An antibody Fv modelled against the ribonuclease P protein component

The starting design was an antibody Fv that sat across a lysine- and arginine-rich face of its target, the ribonuclease P protein component from Rhodobacterales. All structures and effects on binding described here were computed rather than measured.

Target: MTPPEAPVDGKNHPGDMPPAASVCAPEPLTVLRKRSDFLKAARACRQGTSSMMVQARKRAPDEANGIRVGFTCSKKVGNAVARNRAKRRLREAARAVLPVNGQDGWDYVLIGRAEVTAARPFDLLAADLRYALRKIHGAGT

Starting design: VH: QVQLQESGPGLVKPSETLSLTCSISGVSIRSQDFSWIRQSPGKGLEWIGYIDVIGDTSYNPSLKSRLTISVDTSKNQFSLKITSVTAADTAVYYCASEEHYGTEEDDYWGQGTPVTVSS VL: EIVLTQSPATLSVSPGGRASLSCRASQSIYDGFSWYQQKPGQAPRLVIYGDSKRATDISPRFSGSRSGTDFNLTISRMQSGDFAVYFCQQTQNGHITFGQGTKLEIK

Co-folded model of the target and the binder:
Amino acid sequence: MTPPEAPVDGKNHPGDMPPAASVCAPEPLTVLRKRSDFLKAARACRQGTSSMMVQARKRAPDEANGIRVGFTCSKKVGNAVARNRAKRRLREAARAVLPVNGQDGWDYVLIGRAEVTAARPFDLLAADLRYALRKIHGAGT
Amino acid sequence: QVQLQESGPGLVKPSETLSLTCSISGVSIRSQDFSWIRQSPGKGLEWIGYIDVIGDTSYNPSLKSRLTISVDTSKNQFSLKITSVTAADTAVYYCASEEHYGTEEDDYWGQGTPVTVSS
Amino acid sequence: EIVLTQSPATLSVSPGGRASLSCRASQSIYDGFSWYQQKPGQAPRLVIYGDSKRATDISPRFSGSRSGTDFNLTISRMQSGDFAVYFCQQTQNGHITFGQGTKLEIK
């Protein structure tokens, strides 16, 4: 079936969802908060870029569905103001890239780097994340 | 439980290279920031440098030209080299780790290893 | 470089008494200020981080505070295990410095 302008929604079954809500406000990425989830990702796949390190872990089948993402910076990034700025920029990159280039059932951790994360033009920051995901998920990603 | 242990020669001759290794158990080196710190009677506690979770280093500017900090993730170890040592480098050397996630900050230190620079 | 200056160099306190240790920073610190305790022959141990938060298993008798660039560690009801050398530390901007220490000894 070719749904005509089928209501564009982020992830729901066709038919009953308000189209504008699905299109205009895609479901937010779930944010990792537990230390144990960060530790699991740290032991899994990783890929560095000039502006961030990306860690990625495939969850067990009985864990929550969807894409989850965490954000962190080492003390090298700076004080709390600088770290929050770097995390905010990484969050915006994740919101732009992960819904398209991330995989359902995976945890990602984006780690800010001193100076570069805050300073890199946004389109290049997002491109770095796409590059890291291609490397983590192999040639077909 | 996280444990850190320094190892290396306790005596180093002037002008040679001091080399130390920190072995870590109970946590992956990939999830921690690690520091080298030294302590001497004349200078107290002195931060040498650290290496963060992504492999980036930061060095004490007074030592930077002589330092290398590196990581071997396969052995869960990190190391310190200081070249061209003098008597001023005589100290007890500590490795330490810091965790950045969770609700409480964790900070683990090795026992310390004394290093003497002497002819 | 942020210089941390501790005072006094030595503080004598009777068991059961109250100690107050000072640390002054040469520049503003937003976060990353900590206090460490060191007993002879041991590595330093974290007691206070984030200005005033107690590390794991640290007694509520330890209290940290800040006023501008002045930081204080207070220990009430001094016990035998509290007599040690105390260091302040800052980690702002990825450059770590320590104070020179305050020795807390039995009066």

Heavy-chain residues are marked HC and light-chain residues LC, and unmarked residues belong to the target. Numbering is sequential along each chain and follows no antibody scheme.

In CDR-H1, HC Ser28 and HC Arg30 met the target at Ala42 to Ala44. In CDR-H2, HC Tyr50 lay against Lys76, HC Asp52 hydrogen-bonded to Ser74, and HC Asp56 formed a salt bridge with Arg113. CDR-H3 placed HC Tyr101 on Phe38 and Thr72 and paired glutamates with Arg35 and Lys75. In CDR-L1, LC Tyr30 rested on Asn79 and LC Asp31 paired with Arg83. Each variant was made from, and compared with, the best design so far, called the reference.

The first variant, HC Gly102Asn + LC Asp31Asn, was predicted to impair binding and could not be placed reliably on the target. HC Gly102 had only grazed Arg35, whereas LC Asp31 had bonded to both Arg83 and the Ala80 backbone. Asparagine has nearly the shape of aspartate but lacks the charge for a salt bridge. That loss may have been the cause, although replacing a flexible glycine could also have strained CDR-H3.

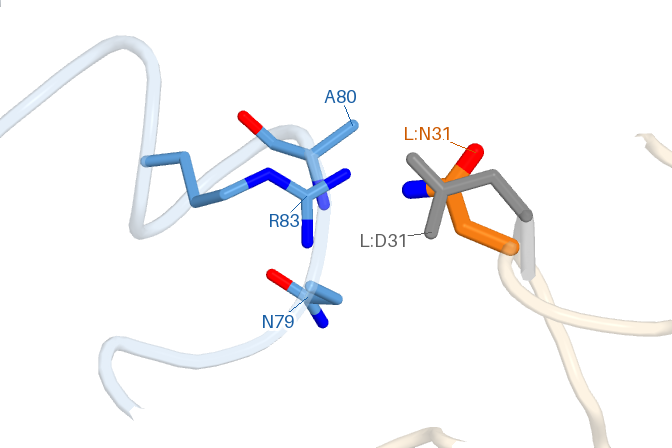
LC Asp31Asn is shown near Asn79, Ala80 and Arg83, with the old side chain gray, the new one orange and target residues blue. The close-ups each come from a single predicted structure, whose polar contacts are dashed; the discussion ignores those that don't recur across predictions.

With HC Gly55Met + HC Thr103Phe, the modelled interface improved, and this variant became the reference. HC Thr103 had made no lasting contact, but phenylalanine lay against Arg33, Lys34, Arg35 and Phe38. The long carbon stems of basic residues, together with an aromatic neighbour, can make a good seat for a ring. HC Met55 found no steady partner, so the ring was the likelier contributor, though the swaps were not separated. Elsewhere, HC Glu105 lost its salt bridge to Lys75.

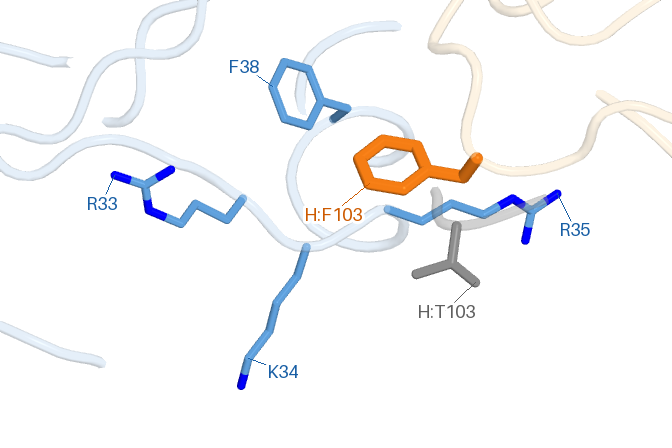
HC Thr103Phe is shown with Arg33, Lys34, Arg35 and Phe38.

HC Asp52Tyr + LC Asp31Gln came out far behind in the prediction, with no trustworthy pose. The swaps removed the carboxylates that had bonded to Ser74 and Arg83. A bulky tyrosine may have crowded the first site, and neutral glutamine could not supply a salt bridge at the second.

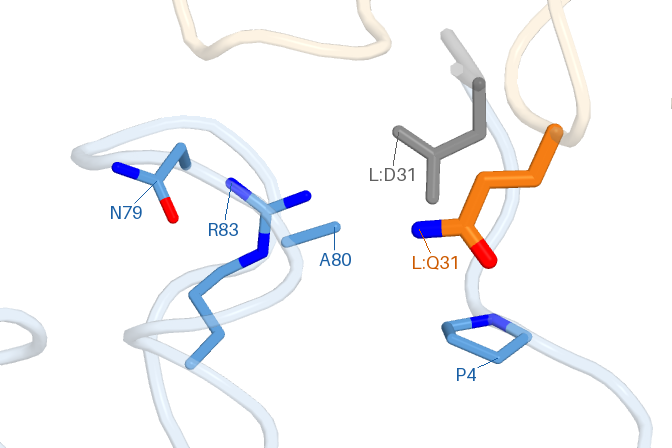
LC Asp31Gln is shown with Pro4, Asn79, Ala80 and Arg83.

HC Ile54Ser was predicted to be damaging. Isoleucine had nestled among Met53, Ser74, Ile111 and Arg113, while the small, polar serine only brushed three of them. In this setting, the lost nonpolar contact apparently went uncompensated.

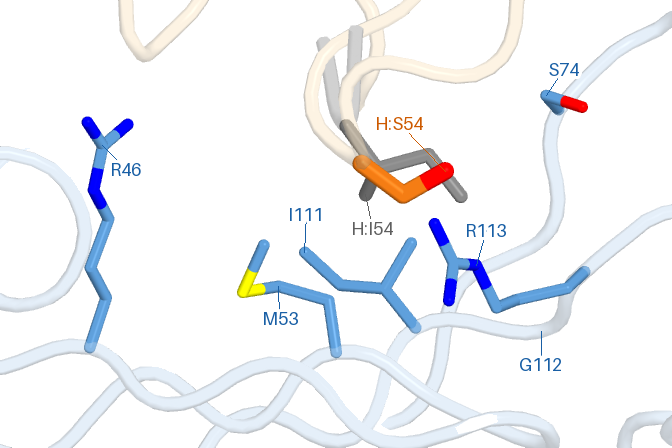
HC Ile54Ser is shown with nearby residues including Met53, Ser74, Ile111 and Arg113.

The modelled interface deteriorated sharply with HC Phe103Pro, and the binder's position became uncertain. Proline removed the aromatic ring from the patch around Arg35 and Phe38. It also restricts the backbone, so it may have distorted CDR-H3.

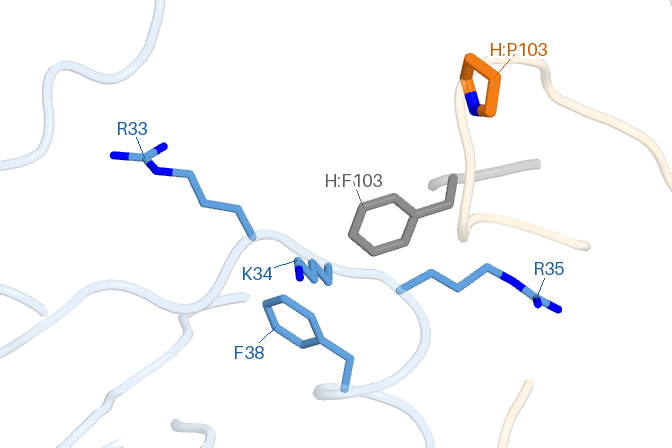
HC Phe103Pro is shown with Arg33, Lys34, Arg35 and Phe38, the variant being laid onto the earlier design's pose.

HC Phe34Leu was predicted to be advantageous and was carried forward. Neither side chain at this CDR-H1 position made steady contact with the target. Nearby, HC Arg30 gained a hydrogen bond to the Ala42 backbone, while LC Asp31 lost its packing against Ala80. The smaller residue may have let the loop settle differently, but direct contacts did not explain the gain.

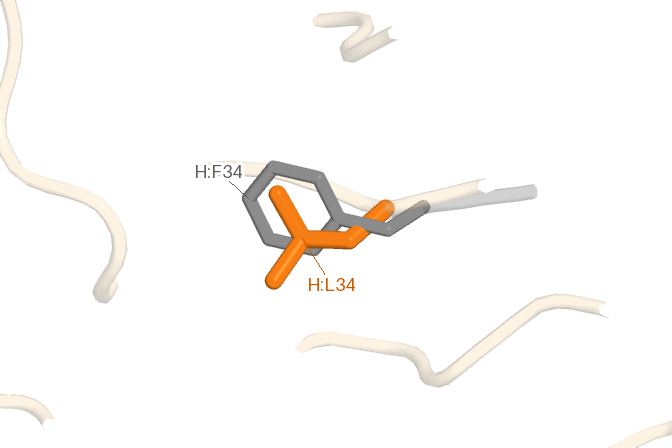
HC Phe34Leu is shown with no target residue close enough to be drawn.

HC Asp52Leu + LC Tyr30Leu came out ahead in the prediction and became the new reference. HC Leu52 gave up the hydrogen bond to Ser74 and instead leaned on Ser74 and Lys76. HC Asp33 took over as the hydrogen-bond partner of Ser74, and HC Glu98 gained a salt bridge with Lys76, although two other heavy-chain contacts lapsed. LC Leu30 touched Asn79 as tyrosine had. The pair probably benefited from adding nonpolar contact while keeping Ser74 bonded.

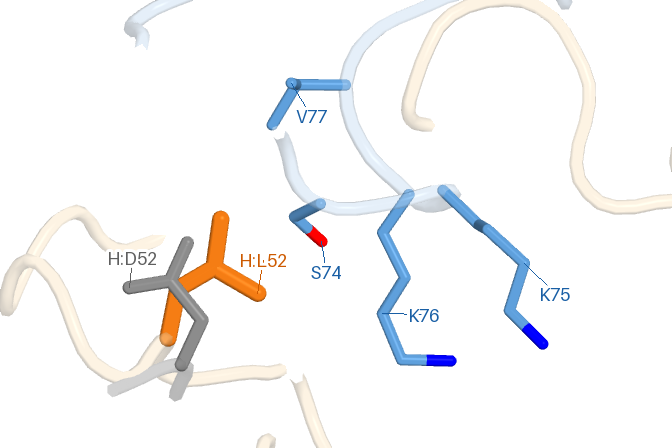
HC Asp52Leu is shown with Ser74, Lys75, Lys76 and Val77.

HC Tyr50Arg was predicted to impair binding severely. Arginine kept both the packing against Lys76 and the hydrogen bond to its backbone, but neighbouring HC Leu52 lost its hold on Ser74 and Lys76. A positive charge beside a lysine was probably unfavorable, which shows how similar contacts can conceal different chemistry.

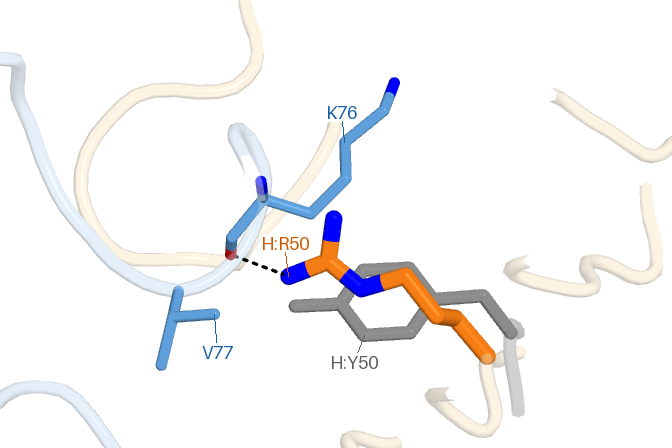
HC Tyr50Arg is shown with Lys76 and Val77.

The prediction placed HC Phe103Tyr + LC Asp31Ser far behind the reference. Neither new residue held a steady contact, so the ring packing around Arg35 and the salt bridge to Arg83 vanished together. HC Glu104 also parted from Arg35, and LC Leu30 from Asn79. Although tyrosine adds only a hydroxyl, it could not be judged alone, because removing the aspartate might have loosened the whole interface.

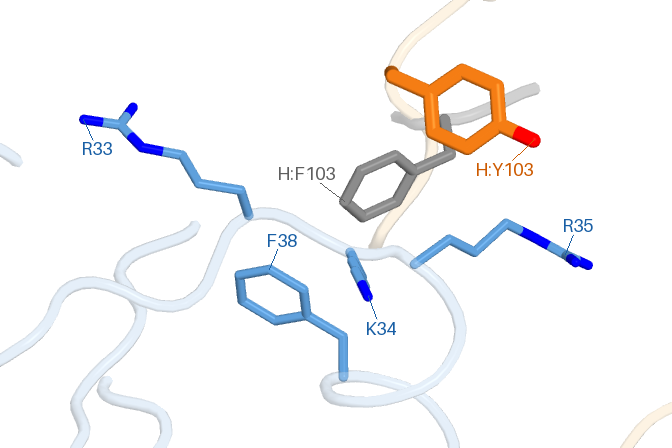
HC Phe103Tyr is shown with Arg33, Lys34, Arg35 and Phe38.

With LC Leu30Trp, the modelled interface deteriorated. Tryptophan rested on Asn79 just as leucine had, and its extra bulk gained no new partner. Across the interface, HC Arg30 lost contact with Arg43, but the contacts offered no clear cause.

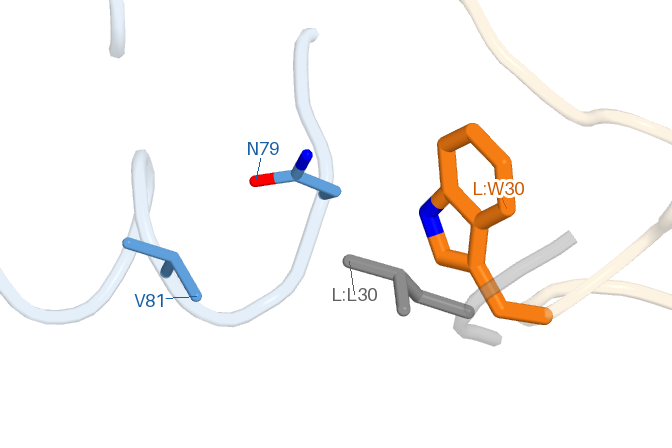
LC Leu30Trp is shown with Asn79 and Val81.

LC Thr91Asp + LC Ile96Thr was predicted to be tolerated, and the reference stood. In CDR-L3, the new aspartate only skimmed Lys75 and Lys76, while threonine lost isoleucine's faint contact with Lys76. The added acid lay near two lysines but formed no salt bridge, which may explain the lack of benefit.

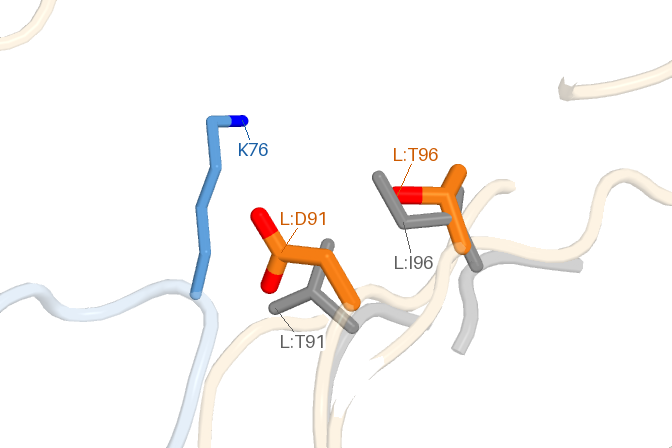
LC Thr91Asp + LC Ile96Thr is shown with Lys76.

HC Ile54Pro + HC His100Ile came out behind in the prediction. Proline kept contact with Ile111 and Arg113 but not with Met52 and Met53. HC His100 had hydrogen-bonded to Thr72 and lain along Cys73 and Ser74, whereas isoleucine bonded to Thr72 through its own backbone and packed against Thr72 and Ile111. The new contacts, including some made by HC Arg30 and HC Asp56, seemingly did not offset the losses or the stiffening of CDR-H2.

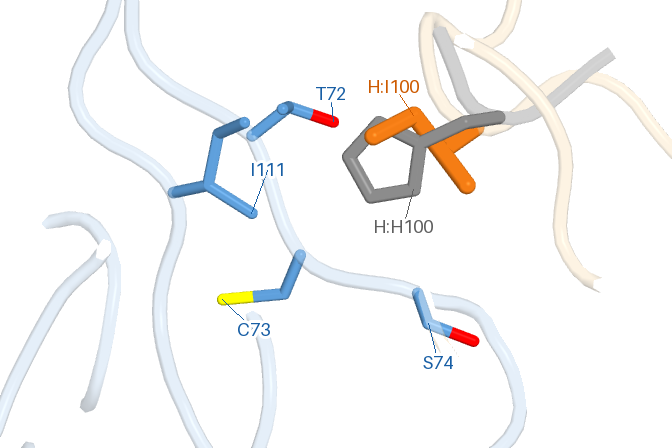
HC His100Ile is shown with Thr72, Cys73, Ser74 and Ile111.

HC Tyr101Trp + LC Leu30Ile was predicted to be damaging. Tyrosine had fitted among Phe38, Leu39, Ala42 and Thr72 and hydrogen-bonded to Gln55. Tryptophan lost both Ala42 and Gln55, while LC Ile30 still touched Asn79. The larger ring may have fitted poorly, though the branched isoleucine could have shared the cost.

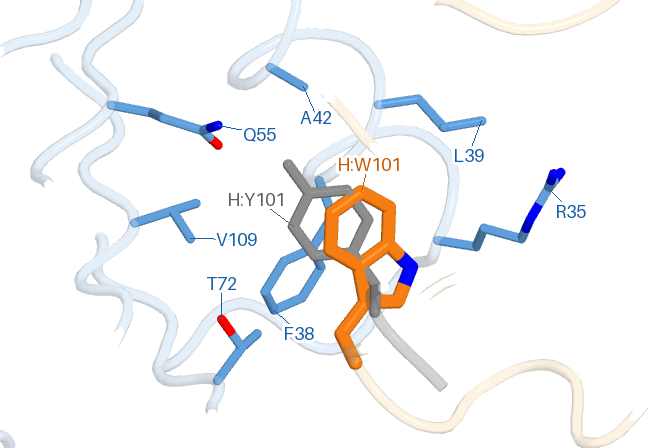
HC Tyr101Trp is shown with nearby residues including Phe38, Leu39, Ala42, Gln55 and Thr72.

HC Leu52Asp + HC Phe103Thr left predicted binding about the same and was not adopted. Both swaps restored starting residues, and the pose shifted. Threonine made none of the ring's contacts, but aspartate hydrogen-bonded to Ser74 and the Lys75 backbone, and HC Asp33 and HC Tyr50 moved against Lys75. The altered pose may have compensated, suggesting that neither the leucine nor the phenylalanine was indispensable.

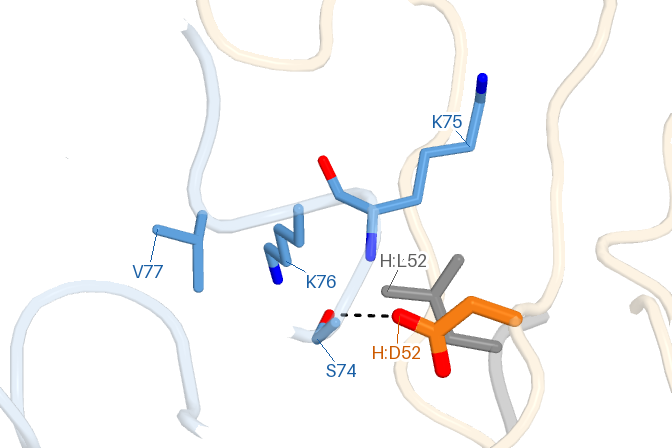
HC Leu52Asp is shown with Ser74, Lys75, Lys76 and Val77.

HC Ile54Ser + LC Gln92Glu was predicted to improve binding and became the reference. Serine again made only glancing contacts, but nearby HC Asp56 now packed against Arg113 and Ala114 and hydrogen-bonded to the Ala114 backbone. In CDR-L3, LC Gln92 had hardly reached Asn79, whereas glutamate lay against it and formed a hydrogen bond. Since the serine swap alone had been unfavorable earlier, the glutamate was a plausible source of the gain. The background had also changed, however, and serine may have made room for HC Asp56.

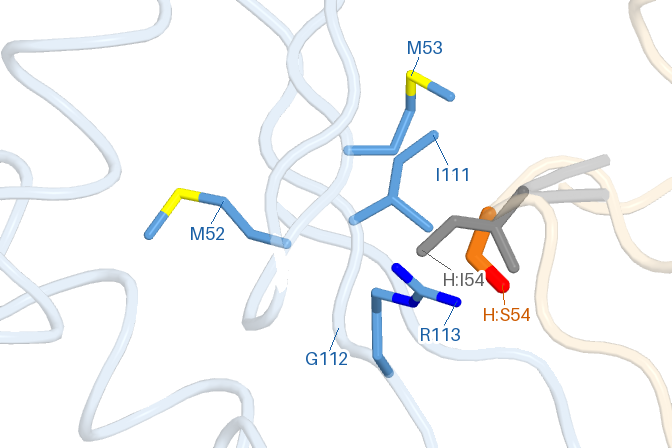
HC Ile54Ser is shown with Met52, Met53, Ile111, Gly112 and Arg113.

The modelled interface was rated much the same with HC Ser31Ala + HC Tyr101Glu, so the reference was kept. Alanine brushed Leu39 and Ala42 as serine had. Glutamate retained Phe38 and Thr72 but lost Leu39, Ala42 and the bond to Gln55. The contacts did not explain this tolerance, though attraction to the basic surface may have offset the lost packing.

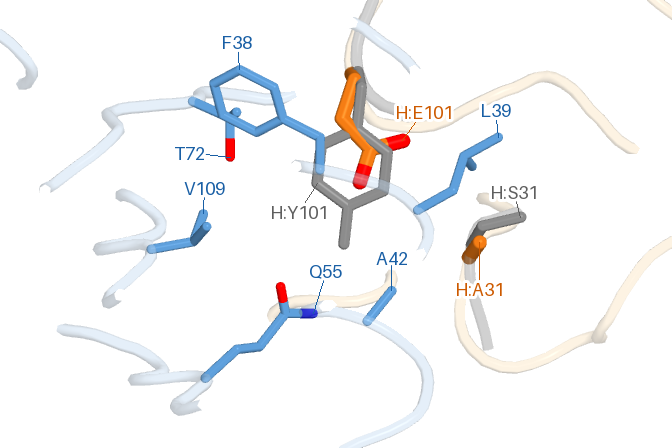
HC Ser31Ala + HC Tyr101Glu is shown with Phe38, Leu39, Ala42, Gln55, Thr72 and Val109.

HC Arg30Val + LC Gly94Gln came out level in the prediction and was not carried forward. Valine touched only Ala42, giving up arginine's contact with Arg43 and its hydrogen bonds to the Ala42 and Ala44 backbone, but also removing a like charge near Arg46. LC Gly94 had only grazed Lys76, whereas glutamine bonded to the Val77 backbone and packed against Val77 and Ala114. Gains and losses may have cancelled.

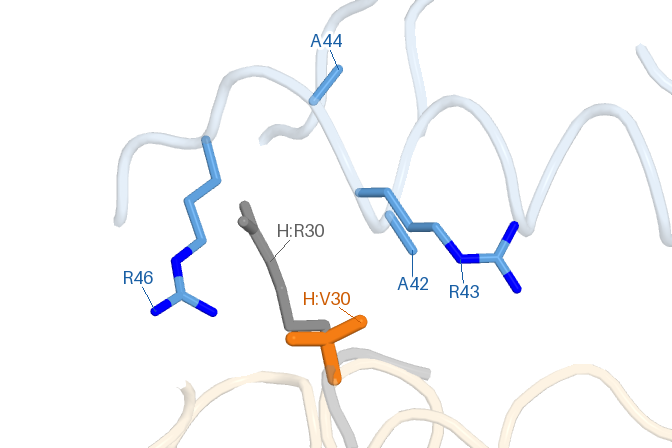
HC Arg30Val is shown with Ala42, Arg43, Ala44 and Arg46.

The best design overall therefore carried HC Phe34Leu + HC Asp52Leu + HC Ile54Ser + HC Gly55Met + HC Thr103Phe + LC Tyr30Leu + LC Gln92Glu. It came out far ahead of the start in the prediction, with a confidently modelled interface in which HC Met55 now rested on Met53.

Final design: VH: QVQLQESGPGLVKPSETLSLTCSISGVSIRSQDLSWIRQSPGKGLEWIGYILVSMDTSYNPSLKSRLTISVDTSKNQFSLKITSVTAADTAVYYCASEEHYGFEEDDYWGQGTPVTVSS VL: EIVLTQSPATLSVSPGGRASLSCRASQSILDGFSWYQQKPGQAPRLVIYGDSKRATDISPRFSGSRSGTDFNLTISRMQSGDFAVYFCQQTENGHITFGQGTKLEIK

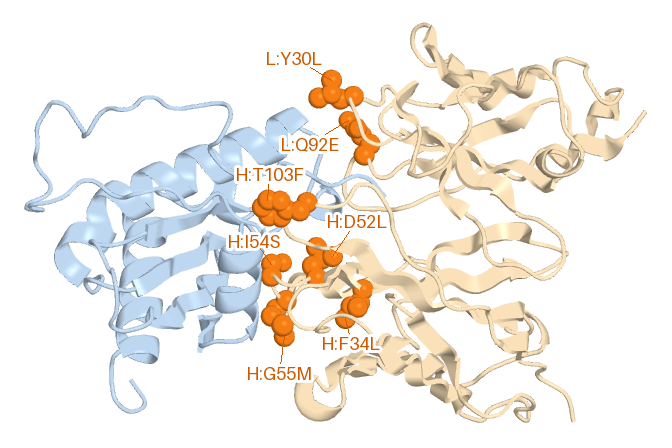
The whole final complex is shown with the target pale blue, the binder pale orange and side chains that differ from the start as orange spheres.

Against this target, the predictions favored acidic side chains placed to reach specific partners: LC Asp31 for Arg83, HC Asp56 for Arg113, HC Glu98 for Lys76, and HC Glu99 and HC Glu104 for Arg35. Hydrogen bonds from HC Asp33 to Ser74, HC His100 to Thr72 and LC Glu92 to Asn79 complemented them. The favored packing came from HC Tyr50 and HC Leu52 at Lys76, HC Tyr101 and HC Phe103 around Phe38, and LC Leu30 at Asn79. HC positions 52, 101 and 103 accepted some polar alternatives in paired swaps, and the size preferred at HC position 54 appeared to depend on the rest of the design.

The predictions argued against arginine at HC position 50, proline at HC position 103 and tryptophan at LC position 30. With less certainty, because other swaps accompanied them, they also disfavored tyrosine at HC position 52, proline at HC position 54, tryptophan at HC position 101 and any loss of the charge on LC Asp31, whose every replacement came in a variant predicted to bind worse.